Q: The target is the Holliday junction resolvase RecU from Bacillales: MKNPCDFMLYKIPNIYLLELKSHKGKSIPFGAIQPYQIESLYRFSSIDGVVAGFVFNYRDVKETYFVDAVAVYQFYHDSERKSFSLDWARENGIFIPQKLKRTRYQFDL

The starting binder is a nanobody: QLQLVESGGGLVQAGGSMRLSCAASRNDANLEWGWHRQAPGKQRELVAKIIKKYTLYADSVKGRFTISRDNTKNTVYLQMNSLKVEDTAVYYCAAFMFLEPETYWGQGTQVTVSS

How does it sit?

A: In CDR2, binder Tyr54 lies against target Ala71, Gln74, Trp88 and Asn92, while binder Leu56 meets target Tyr42, Ser46 and Val70. In CDR3, binder Phe96 and Phe98 cover a hydrophobic patch including target Tyr16, Val51 and Phe66. Numbering is sequential along each chain, without an antibody scheme. All structures and outcomes here are computed, not measured.

Q: Does mutating binder lysine 49 to glutamine and tyrosine 54 to phenylalanine make a better binder?

A: No, it is predicted to be far poorer than its parent, the best design so far. In the parent, these side chains hydrogen-bond to the target's Ser45 backbone and Trp88, respectively. The mutant cannot be placed reliably, so its contacts are unknown.

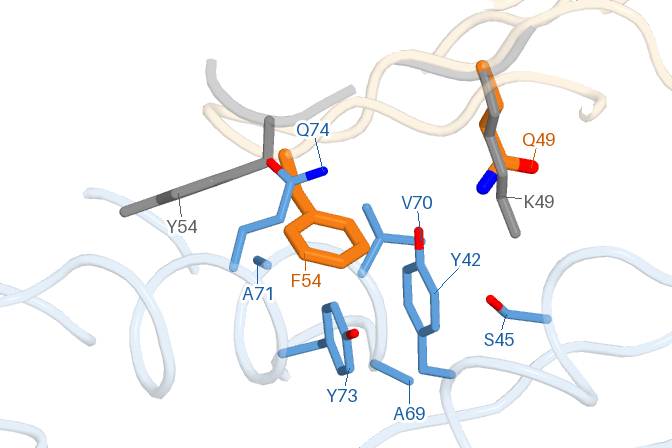
Lysine 49 to glutamine and tyrosine 54 to phenylalanine, overlaid on the parent's pose, with old side chains gray, new ones orange, and target residues, including Ser45 and Gln74, blue. In every panel, a dashed line is a polar contact in that particular model; the text counts only contacts that most of the models share.

Q: Does binding get worse or better with tyrosine 54 to phenylalanine and threonine 55 to serine?

A: Neither, by prediction, so the parent stays. Binder Phe54 loses target Trp88 but keeps its other packing, and binder Ser55 preserves the backbone hydrogen bond to target Gln74. This suggests that losing the lysine drives the previous mutant's drop.

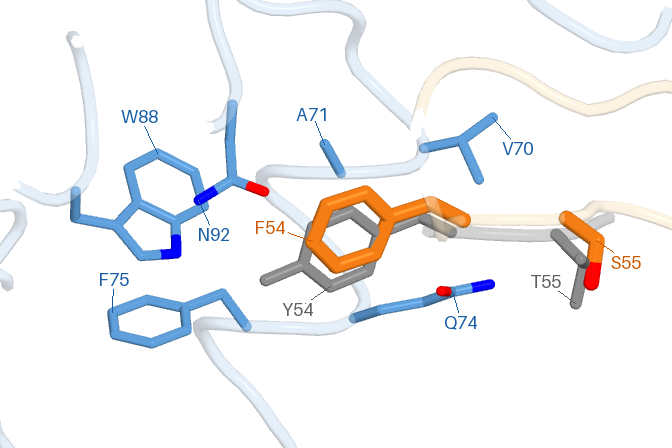
Tyrosine 54 to phenylalanine and threonine 55 to serine, near target Gln74 and Trp88.

Q: Is glutamate 32 to glycine with phenylalanine 98 to proline deleterious?

A: Yes, it is predicted to be. Glycine removes a negative charge beside target Asp68 but makes no lasting contact. Proline touches target Phe66 and Ile94, giving up the aromatic ring's contacts with target Tyr16, Leu18 and Ile96. Lost packing may outweigh any relief from repulsion.

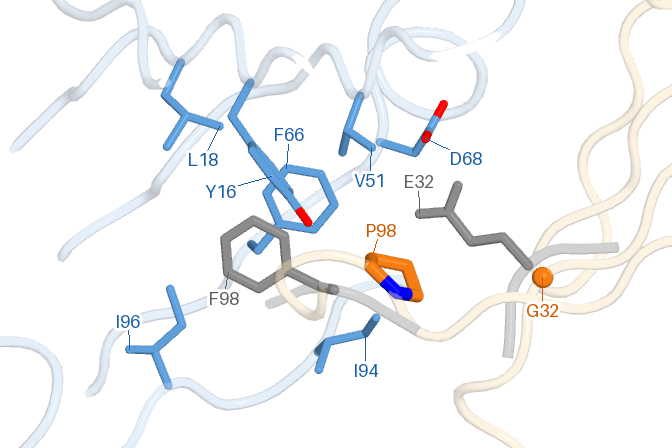
Glutamate 32 to glycine and phenylalanine 98 to proline, near target Phe66 and Asp68.

Q: Does asparagine 30 to leucine give a better binder?

A: No, a far poorer one is predicted. Both side chains rest against target Ile94, so the contacts do not explain the drop.

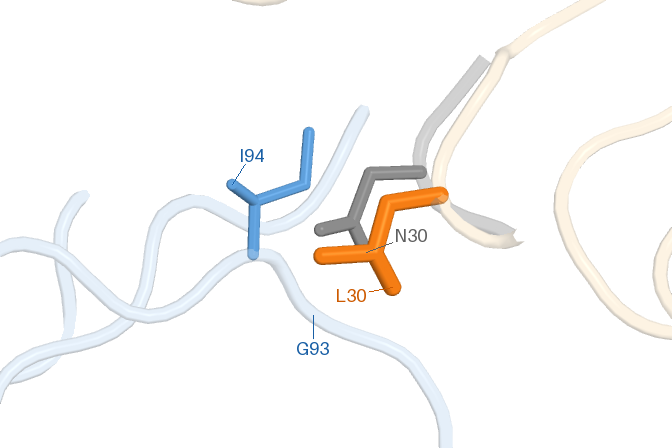
Asparagine 30 to leucine, beside target Gly93 and Ile94.

Q: Is binding worse or better with asparagine 30 to aspartate?

A: Better, as modelled, and this becomes the parent. Aspartate still touches target Ile94. Meanwhile, binder Leu99 trades backbone hydrogen bonds to target Lys11 and Tyr16 for packing against target Ile94, Ile96 and Pro97. That hydrophobic contact may help, though its link to the mutation is unclear.

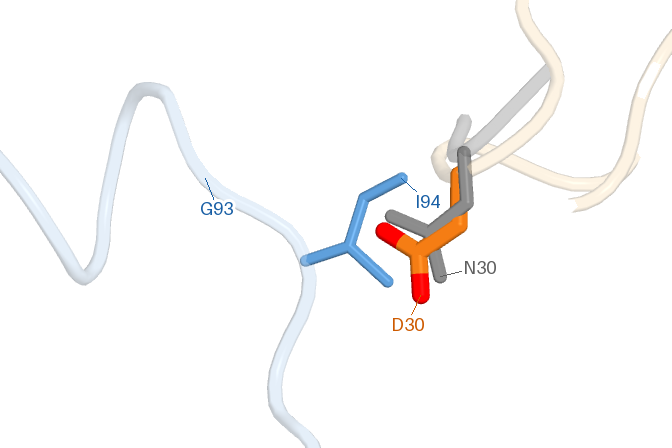
Asparagine 30 to aspartate, beside target Gly93 and Ile94.

Q: Is lysine 49 to phenylalanine with phenylalanine 96 to tyrosine deleterious?

A: Yes, severely, in the prediction. In this parent, the lysine bonds to target Ser45 and forms a salt bridge with target Asp68, while binder Phe96 meets target Tyr16 and Val51. Losing the charge pair could be costly, but the mutant has no dependable pose to inspect.

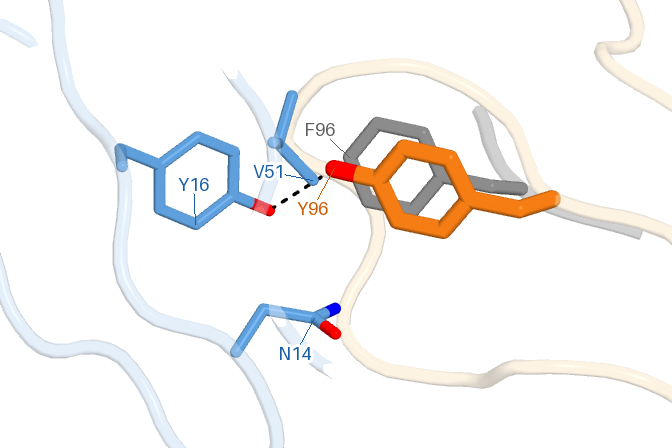
Phenylalanine 96 to tyrosine, near target Tyr16 and Val51.

Q: Does isoleucine 51 to asparagine with tyrosine 54 to valine make a better binder?

A: No, it is expected to be much poorer. Asparagine replaces packing against target Asp68 and Val70 with a hydrogen bond to that aspartate. Valine reaches target Val70 and Ala71 but loses target Gln74, Trp88 and Asn92. Binder Lys49 and Thr55 also lose hydrogen bonds, suggesting that CDR2 sits less snugly.

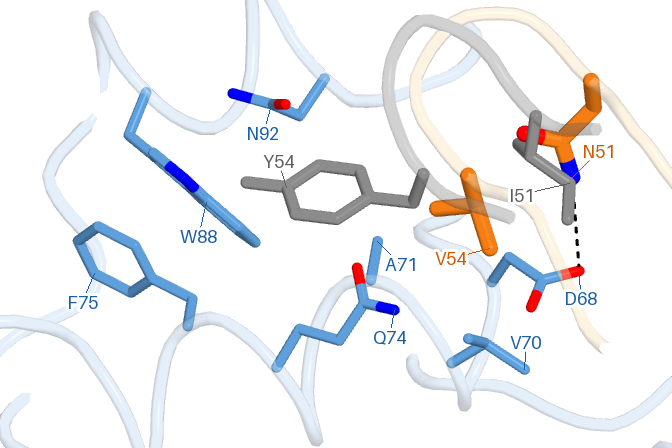
Isoleucine 51 to asparagine and tyrosine 54 to valine, near target Asp68, Val70 and Trp88.

Q: Does isoleucine 51 to proline weaken or strengthen binding?

A: Neither is predicted, and the parent stays. Proline keeps isoleucine's contacts with target Asp68 and Val70, so a compact nonpolar ring seems sufficient here.

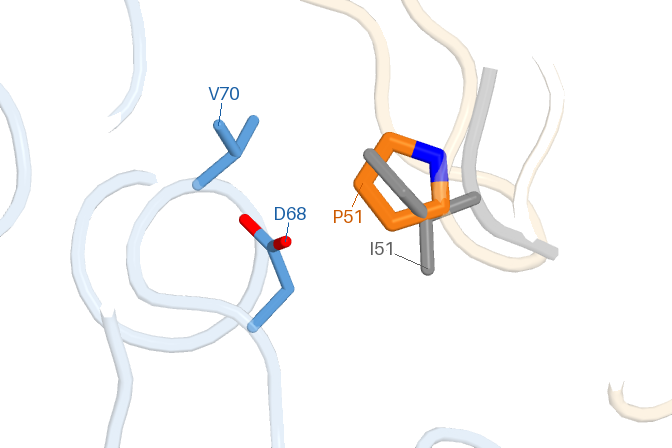
Isoleucine 51 to proline, beside target Asp68 and Val70.

Q: Is threonine 55 to tyrosine with phenylalanine 98 to methionine harmful?

A: Yes, the computed loss is large. Binder position 55 keeps its backbone bond to target Gln74. Methionine retains target Phe66 but exchanges target Tyr16 and Ile96 for Ile94, and binder Asp30 and Glu32 lose their packing. A flexible chain may fill this patch less well than a ring, though either mutation could be responsible.

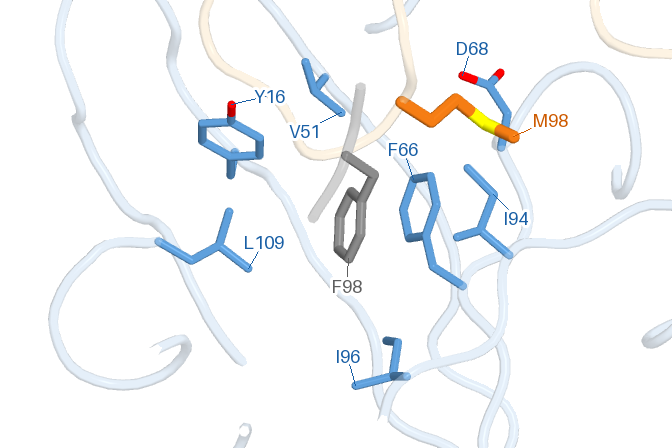
Phenylalanine 98 to methionine, near target Tyr16, Phe66 and Ile96.

Q: Is the proline 101 to leucine mutant a better binder?

A: Yes, it is predicted to be, and it becomes the parent. Proline only rests against target Lys11 and Tyr16. Leucine adds backbone hydrogen bonds to both and reaches target Tyr105, while binder Glu100 and Glu102 also engage target Lys11. Unlike proline, leucine has a backbone NH to donate, which plausibly helps the loop pair with the target's strands.

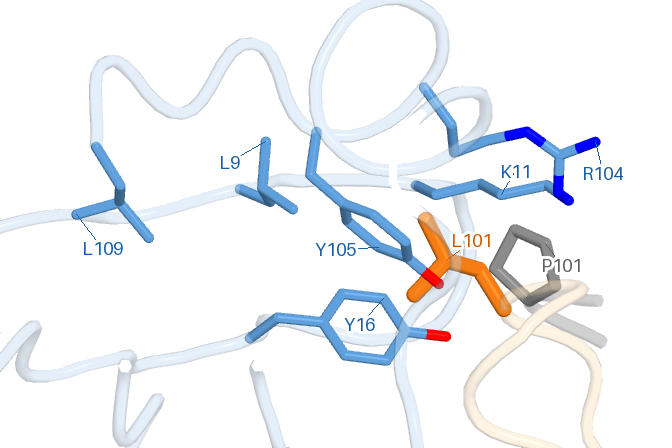
Proline 101 to leucine, near target Lys11, Tyr16 and Tyr105.

Q: Does binding get worse or better with glutamate 32 to methionine?

A: Neither, as computed, so glutamate stays. Methionine removes the like charge beside target Asp68 and adds contacts with target Phe66 and Ile94. These look favorable, so the contacts leave the tie unexplained.

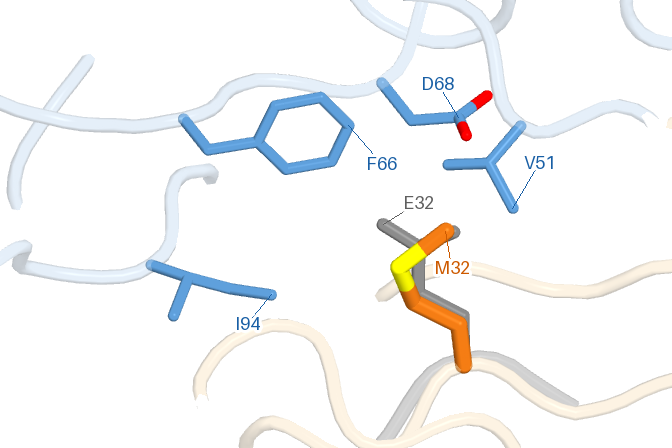
Glutamate 32 to methionine, near target Phe66, Asp68 and Ile94.

Q: Is isoleucine 51 to leucine with threonine 55 to proline deleterious?

A: No, it is predicted to be neutral, and neither is kept. Leucine shifts from target Asp68 and Val70 to target Ile94. Proline preserves the backbone bond to target Gln74, as serine and tyrosine do, so that bond seems indifferent to the side chain.

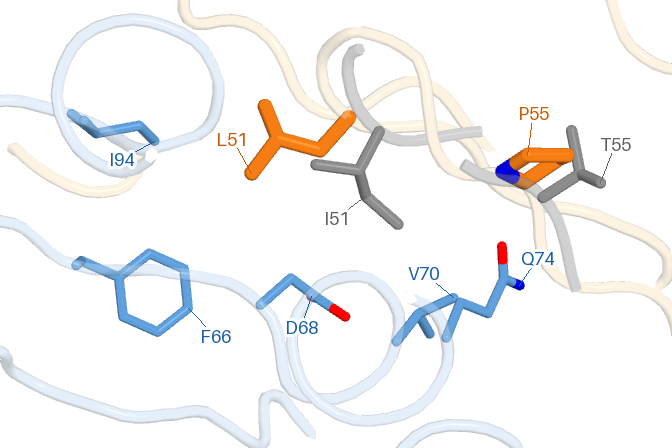
Isoleucine 51 to leucine and threonine 55 to proline, near target Gln74 and Ile94.

Q: Does lysine 49 to tyrosine with tyrosine 54 to isoleucine improve the binder?

A: No, predicted binding is far poorer. The new tyrosine only grazes target Asp68, losing lysine's salt bridge and hydrogen bond. Of the old ring's partners, isoleucine keeps only target Ala71. Framework contacts with target Ser46 and Asp48 also vanish, suggesting wider loosening.

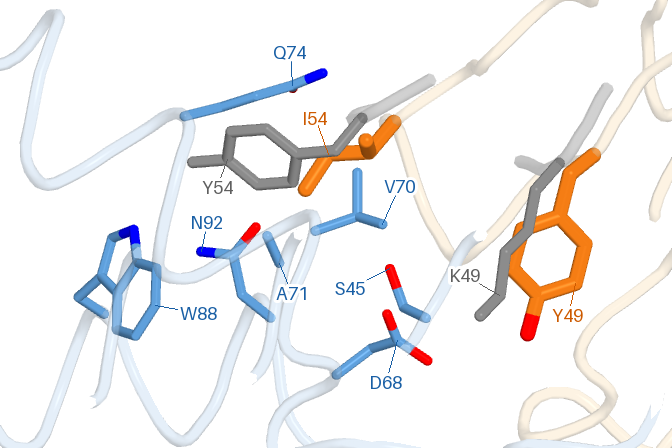
Lysine 49 to tyrosine and tyrosine 54 to isoleucine, near target Ser45, Asp68 and Ala71.

Q: Is binding worse or better with glutamate 100 to threonine?

A: About the same, by prediction, so the parent stays. Threonine keeps the backbone bond to target Lys11 but loses the salt bridge to target Arg104, and binder Glu102 loses its bridge to target Lys11. Those charge pairs appear dispensable.

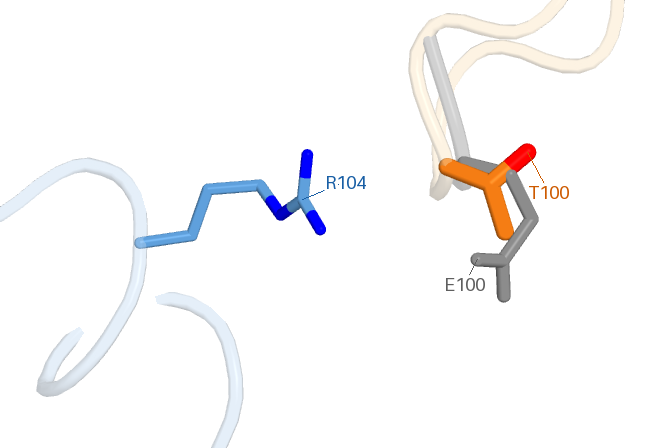
Glutamate 100 to threonine, beside target Arg104.

Q: Is isoleucine 51 to proline with phenylalanine 96 to leucine deleterious?

A: No, it is predicted to be advantageous, and both enter the parent. Proline retains target Asp68 and Val70, while leucine keeps target Val51 and releases target Tyr16. Binder Phe98 gains target Leu18, and binder Leu99 gains target Pro97. The smaller leucine may let CDR3 settle, but proline's earlier tie involves a different parent, so the credit belongs to the pair.

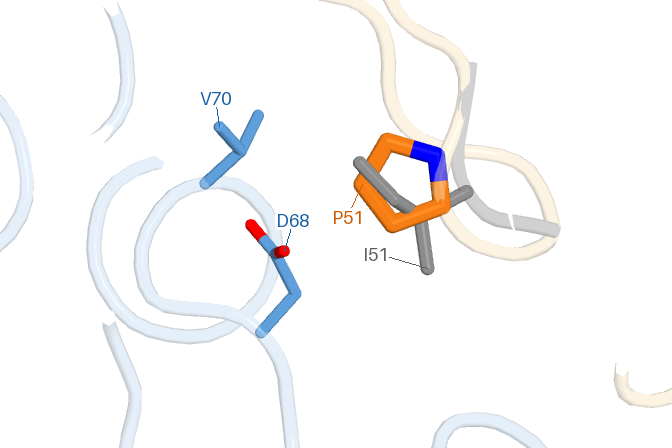
Isoleucine 51 to proline, beside target Asp68 and Val70.

Q: Does leucine 99 to serine make a better binder?

A: No, the two are modelled as on par, and leucine stays. Serine gives up packing against target Ile94, Ile96, Pro97 and Leu100 but keeps backbone bonds to target Arg104 and Tyr105. In this parent, the backbone may matter more than the side chain.

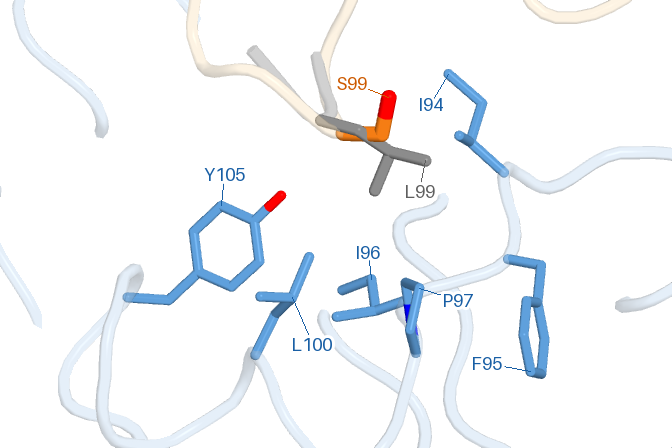
Leucine 99 to serine, near target Ile96, Pro97 and Tyr105.

Q: Does binding get worse or better with leucine 101 to phenylalanine?

A: Neither is expected, so the parent stays. The ring keeps leucine's packing and its backbone bonds to target Lys11 and Tyr16, and adds target Leu9, while binder Leu99 loses its bond to target Arg104. Extra bulk brings no apparent benefit.

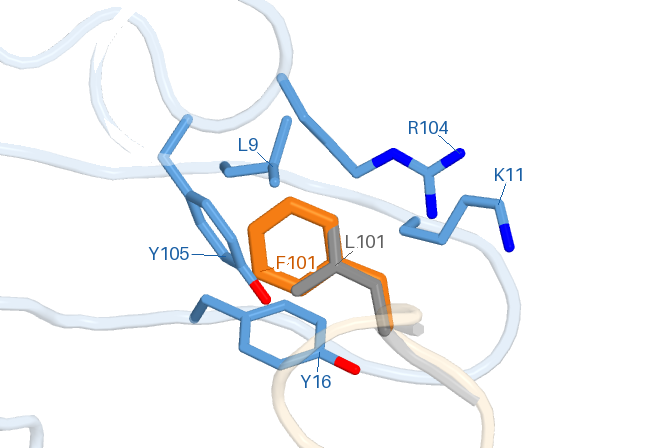
Leucine 101 to phenylalanine, near target Leu9, Tyr16 and Tyr105.

Q: Which design is best overall?

A: The one carrying asparagine 30 to aspartate, isoleucine 51 to proline, phenylalanine 96 to leucine and proline 101 to leucine. It is predicted to bind far better than the start, with a confidently modelled interface.

Its sequence is: QLQLVESGGGLVQAGGSMRLSCAASRNDADLEWGWHRQAPGKQRELVAKIPKKYTLYADSVKGRFTISRDNTKNTVYLQMNSLKVEDTAVYYCAALMFLELETYWGQGTQVTVSS

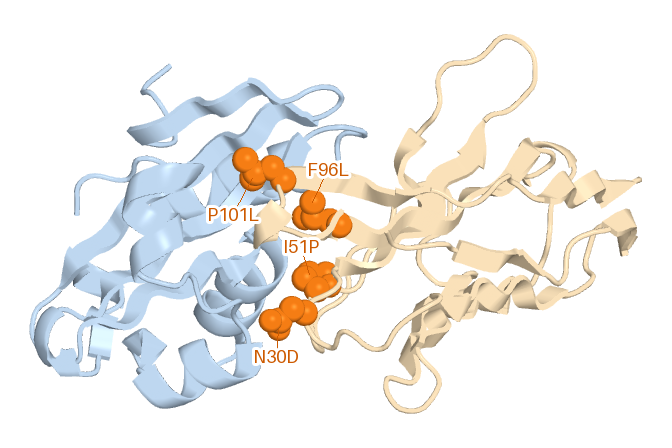
The final complex, with the target pale blue, the binder pale orange and the mutated side chains as orange spheres.

Q: What does this target want from a binder?

A: In the binder's CDR2, the predictions favor lysine at 49, reaching target Ser45 and Asp68, and an aromatic ring at 54, against target Ala71, Gln74 and Asn92. Binder position 51 accepts several nonpolar residues, while 55 bonds through its backbone. In CDR1, they favor aspartate at 30.

In CDR3, they favor phenylalanine at 98 on the hydrophobic patch around target Phe66, and leucine at 96 when paired with proline at 51. Leucine or phenylalanine at binder position 101 allows backbone bonding to target Lys11 and Tyr16. Binder positions 99 and 100 each tolerate a small polar residue with their backbone bonds intact.

The predictions argue against leucine at binder position 30 and proline at 101. They also discourage replacing binder Lys49 or removing the aromatic rings at 54 and 98, although those warnings rest on double mutants.